# A minibinder against a helix-and-loop surface of Protein E6

A tryptophan in a loop of Protein E6, the target, offered its broad aromatic ring to the first helix of a 93-residue minibinder. Every structure and outcome described here came from a computational model, and none was measured in an experiment.

Target sequence: MSEENPCPRNIFLLCKEYGLELEDLRLLCVWCKRPLSEADIWAFAIKELFVVWRKGFPFGACGKCLIAAGKLRQYRHWHYSCYGDTVETETGIPIPQLFMRCYICHKPLSWEEKEALLVGNKRFHNISGRWTGHCMNCGSSCTATDPASRTLH

Starting binder sequence: SNMSEEEKKAEVERLVDFLDGRAELILSTIESERERREFIRDFRRSVRGALSLNSLDAKIRRLRSLAIKFRNYMKKLVAGIPKEIKKQDEENQ

That tryptophan was W78. Binder helix 1 also covered target Y103, R123 and H125, while helix 2 met the target's C-terminal stretch. Helix 3 lay against target L72 and Y75, and helix 4 reached from target W31 to H77. Each design made one replacement in the parent sequence, meaning the best binder found up to that point.

## The flanks of the site and the W31 patch

V to L at position 47, in binder helix 2, was predicted to leave the stability of the complex about unchanged. Valine had rested against target L152, whereas leucine only grazed it. The extra carbon bought no closer fit, and valine stayed.

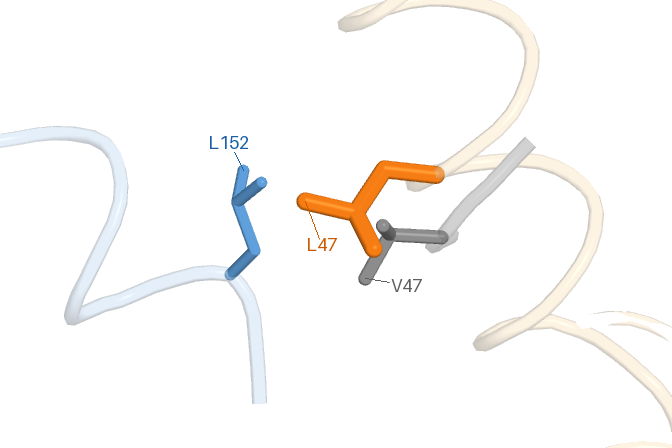
V to L at position 47 beside target L152, with the old side chain in gray, the new one in orange and target residues in blue. Here and below, any dashes link polar atoms that lie close in one sampled model; the discussion ignores those that don't recur across predictions.

I to Y at position 81, in the loop between binder helices 3 and 4, was predicted to destabilize the complex severely. Isoleucine had fitted against target A68 and L72. The tyrosine design had no reliable placement on the target, so its contacts were unknown, but a large ring with a hydroxyl may suit this small nonpolar patch poorly. Isoleucine was kept.

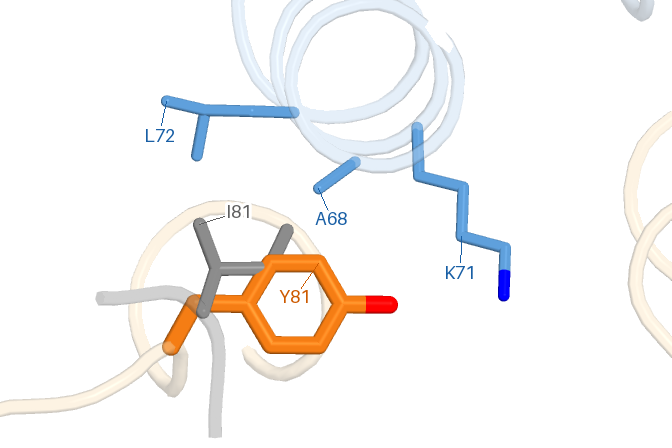
I to Y at position 81, laid onto the parent's pose, with target A68, K71 and L72.

With S to F at position 28, in binder helix 1, the prediction was a large destabilization. Serine had donated or accepted a hydrogen bond with target Q74 while sitting against Y103 and I104. No dependable binding arrangement emerged for phenylalanine, which cannot make that side-chain bond and probably needed more room than the site offered. The replacement was dropped.

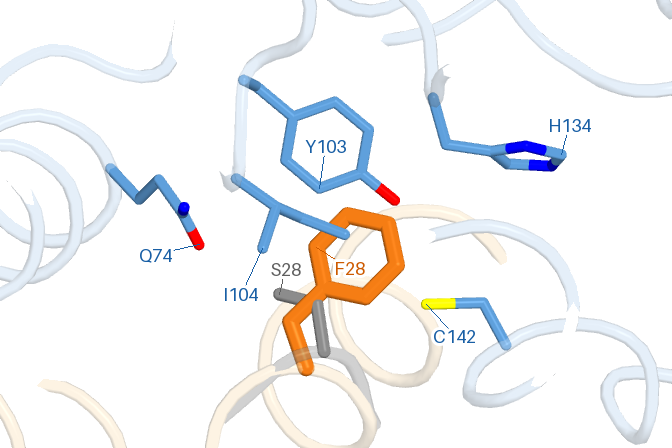
S to F at position 28, superimposed on the parent's pose, near target Q74, Y103 and I104.

E to F at position 84, in binder helix 4, was predicted to destabilize the complex greatly. Glutamate had formed a salt bridge with target K33, and the new design could not be positioned with confidence. Losing the charge pair or putting an oily ring in a polar setting could each have contributed. Glutamate remained.

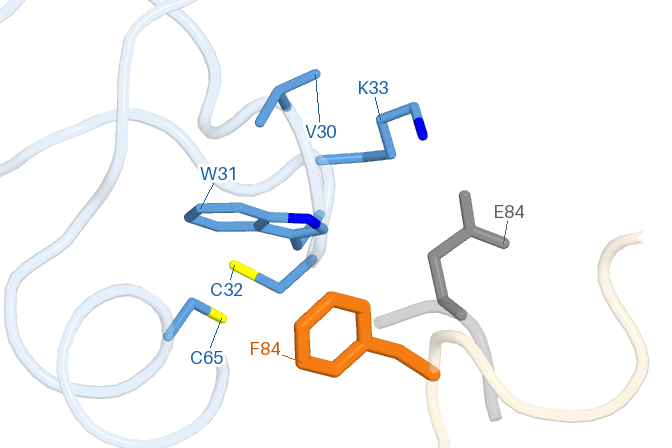
E to F at position 84, laid onto the parent's pose, near target V30, W31 and K33.

Q to M at position 88, further along helix 4, was predicted to stabilize the complex. Glutamine had touched target V30 and W31 and hydrogen-bonded to the V30 backbone. Methionine gave up the bond but stayed against both residues, suggesting that this patch valued a nonpolar partner more than a hydrogen bond. This design became the parent sequence.

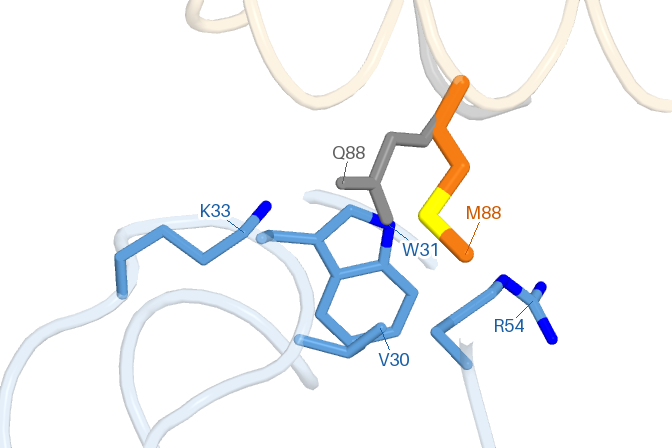
Q to M at position 88, with target V30, W31, K33 and R54.

## W78 and the helix bearing Y75

For F to M at position 18, in binder helix 1, the prediction was a more stable complex. Both side chains lay against target W78, so the contacts alone did not explain the gain. A flexible, sulfur-containing chain may have settled on the indole more easily than a rigid ring did. M18 joined M88 in the parent sequence.

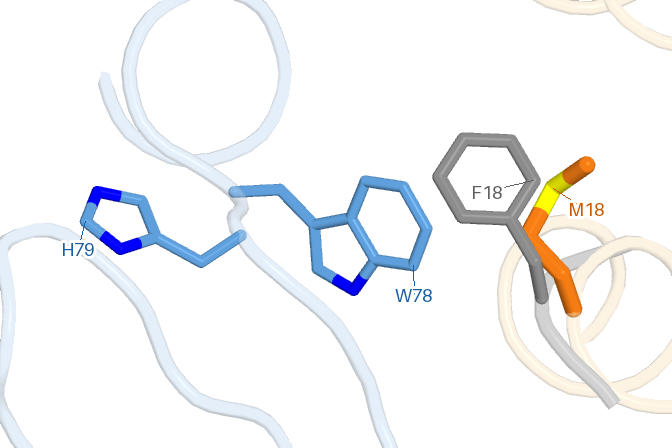
F to M at position 18, with target W78 and H79.

V to L at position 78, in binder helix 3, had little effect on predicted stability. Leucine met target K71, L72 and Y75, as valine had. Nearby, binder M74 gained contact with target Q74, while binder I81 and K86 lost their packing against target L72 and R76, respectively. These shifts may have cancelled out, and valine was retained.

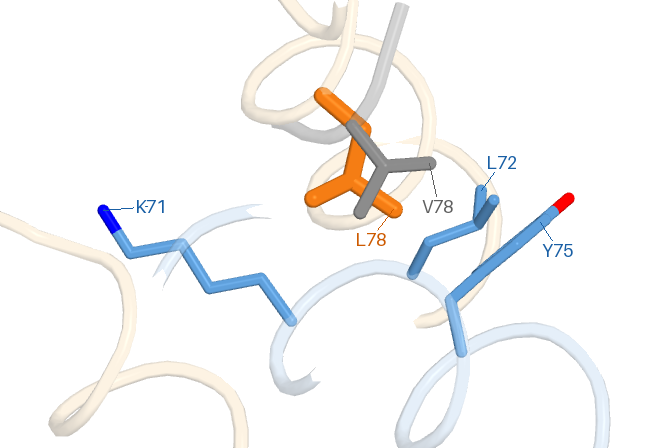
V to L at position 78, with target K71, L72 and Y75.

M to H at position 74, also in helix 3, was predicted to stabilize the complex greatly. In the parent sequence methionine leaned on target Y75, whereas histidine engaged both Q74 and Y75. Its flat, polar ring plausibly suited an amide next to an aromatic side chain. Merely reaching Q74 was unlikely to be the whole reason, since methionine had done so in the previous design without a net gain. H74 was carried forward with M18 and M88.

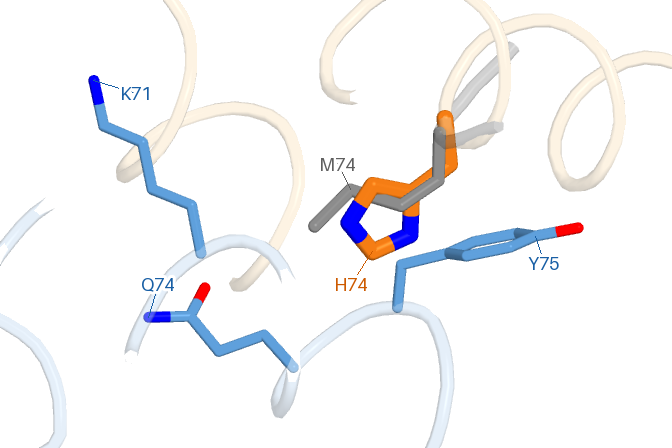
M to H at position 74, with target K71, Q74 and Y75.

## Charged and polar residues around the interface

R to M at position 44, in binder helix 2, brought a large predicted destabilization. Arginine had paired its charge with target D146 and also lain against L152. Methionine offers a long nonpolar chain but no charge, so the missing salt bridge was a likely cause, although the modelled placement was too uncertain to show new contacts. Arginine stayed.

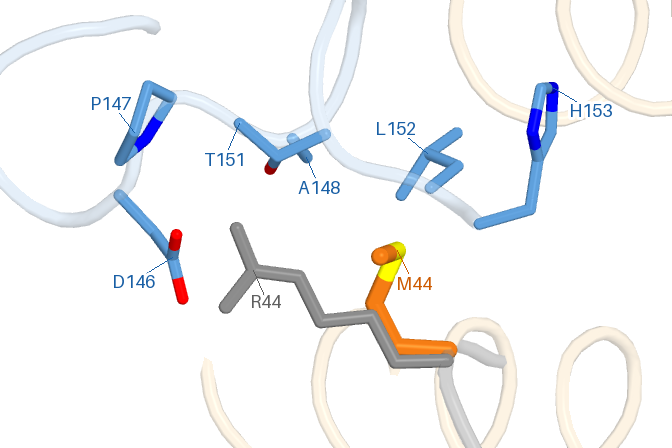
R to M at position 44, superimposed on the parent's pose, near target D146, A148 and L152.

T to I at position 29, in binder helix 1, was predicted neither to stabilize nor to destabilize the complex appreciably. Both branched side chains rested on target K71. The threonine hydroxyl seemed dispensable, yet added nonpolar surface earned nothing, and the parent sequence stood.

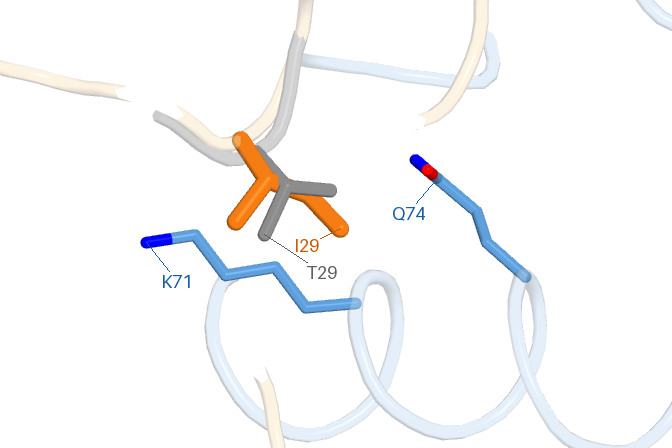
T to I at position 29, with target K71 and Q74.

After K to Q at position 75, in binder helix 3, predicted stability was much the same. Glutamine lay along target Y75 as lysine had, implying that this contact did not need a positive charge. Elsewhere, binder R44 lost its packing against target L152. The replacement was not adopted.

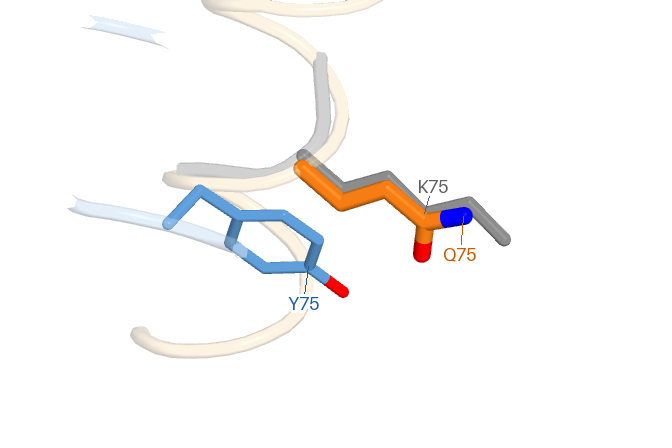
K to Q at position 75, with target Y75.

M to E at position 88, in binder helix 4, was predicted to destabilize the complex sharply. Glutamate still touched target W31 and gained a salt bridge with R54, but lost methionine's contact with V30. Binder V16 and R44 also came away from target H153 and L152, respectively. The new charge pair probably could not repay the cost of drawing a carboxylate out of water beside a nonpolar patch. Methionine, the least polar residue tried here, was kept.

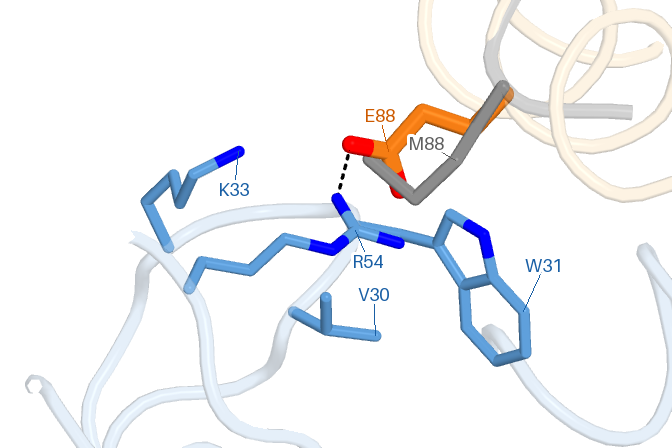
M to E at position 88, with target V30, W31, K33 and R54.

E to R at position 31, in the loop after binder helix 1, left the modelled complex about as stable as before. Glutamate had made a salt bridge with target K71, which arginine hardly reached. Tolerance of a charge reversal suggested that this pair added little, perhaps because water screened it. The parent sequence kept glutamate.

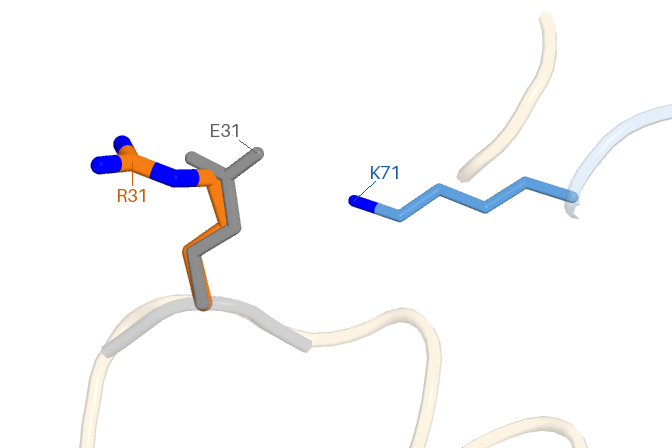
E to R at position 31, with target K71.

## The target's C-terminal stretch and H125

R to Q at position 48, in binder helix 2, was predicted to be roughly neutral. Arginine had only brushed target T151 and H153, and glutamine made no lasting contact. There was apparently little to lose, and the replacement was set aside.

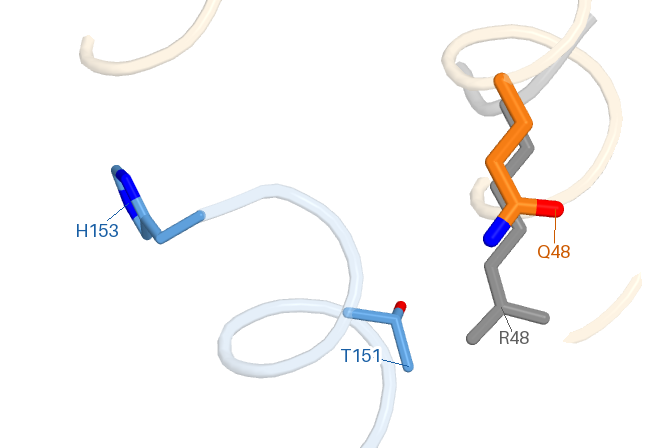
R to Q at position 48, with target T151 and H153.

With V to L at position 16, in binder helix 1, computed stability held about level. Valine had rested on target H153, while leucine skimmed R150. Binder D20 gained contact with target A148 and a salt bridge with R150, and binder A23 met target P147, but binder F43 lost target L152. The target's tail seemed to rearrange without net benefit, so valine remained.

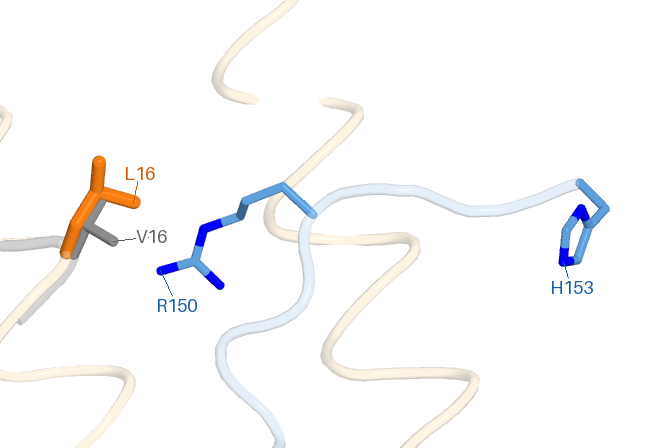
V to L at position 16, with target R150 and H153.

I to V at position 40, in binder helix 2, made no clear difference to predicted stability. Each side chain made only glancing contact with target T145, so the deleted carbon probably did little at the interface. Isoleucine was retained.

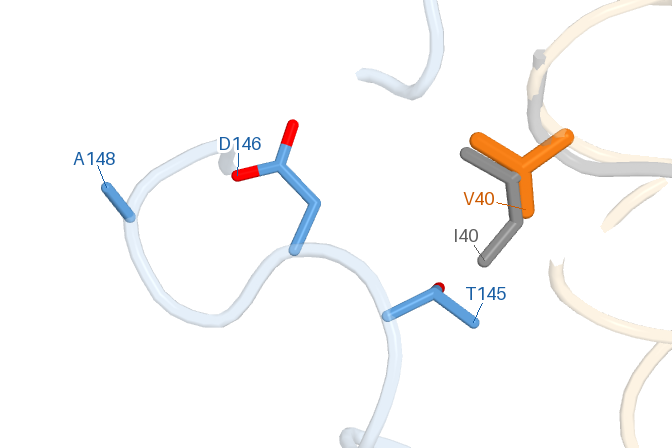
I to V at position 40, with target T145, D146 and A148.

E to Y at position 24, in binder helix 1, was predicted to leave stability essentially unaltered. Glutamate had sat against target R123 and H125, forming a salt bridge with the former and a hydrogen bond with the latter. Tyrosine instead lay against target H125 and L152 and hydrogen-bonded to D146, while binder V16 lost target H153. This looked like an even trade, and glutamate stayed.

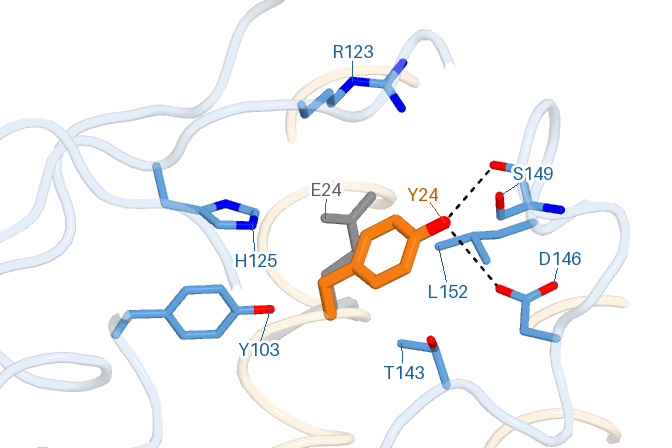
E to Y at position 24, near target R123, H125, D146 and L152.

## The interface as a whole

The best design combined F to M at position 18, M to H at position 74 and Q to M at position 88. Together these replacements were predicted to stabilize the complex greatly relative to the start, and the interface was modelled with confidence.

Final binder sequence: SNMSEEEKKAEVERLVDMLDGRAELILSTIESERERREFIRDFRRSVRGALSLNSLDAKIRRLRSLAIKFRNYHKKLVAGIPKEIKKMDEENQ

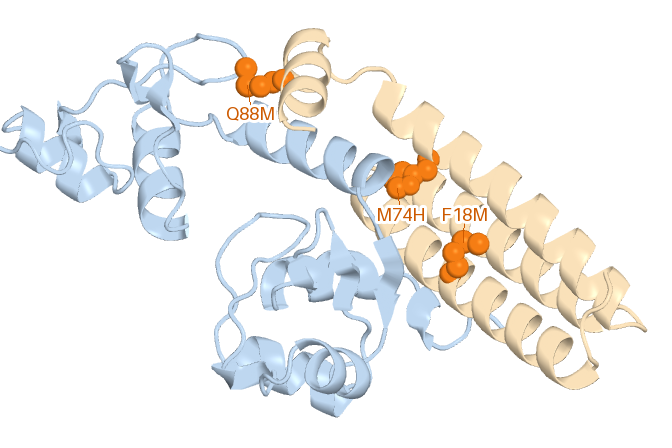
The whole final complex, with the target in pale blue, the binder in pale orange and the replaced side chains M18, H74 and M88 as orange spheres.

Against this target, the predictions favored methionine at binder position 18 for target W78, methionine at binder position 88 for target V30 and W31, and histidine at binder position 74 for target Q74 and Y75. They also favored keeping the binder's small, polar S28 by target Q74, its positive R44 by target D146, and its aliphatic I81 on target A68 and L72, though each was compared with only one alternative. Binder L25, I85, K86, D89 and E90 contacted the target in both the starting and final models but were never varied.

The replacements tried at binder positions 16, 24, 29, 31, 40, 47, 48, 75 and 78 offered no clear predicted gain. The predictions argued against large aromatic rings at binder positions 28 and 81, loss of the charge at 44, and a carboxylate at 88, even one that formed a salt bridge. They also disfavored phenylalanine at 84, although the final model no longer showed that position's salt bridge with target K33.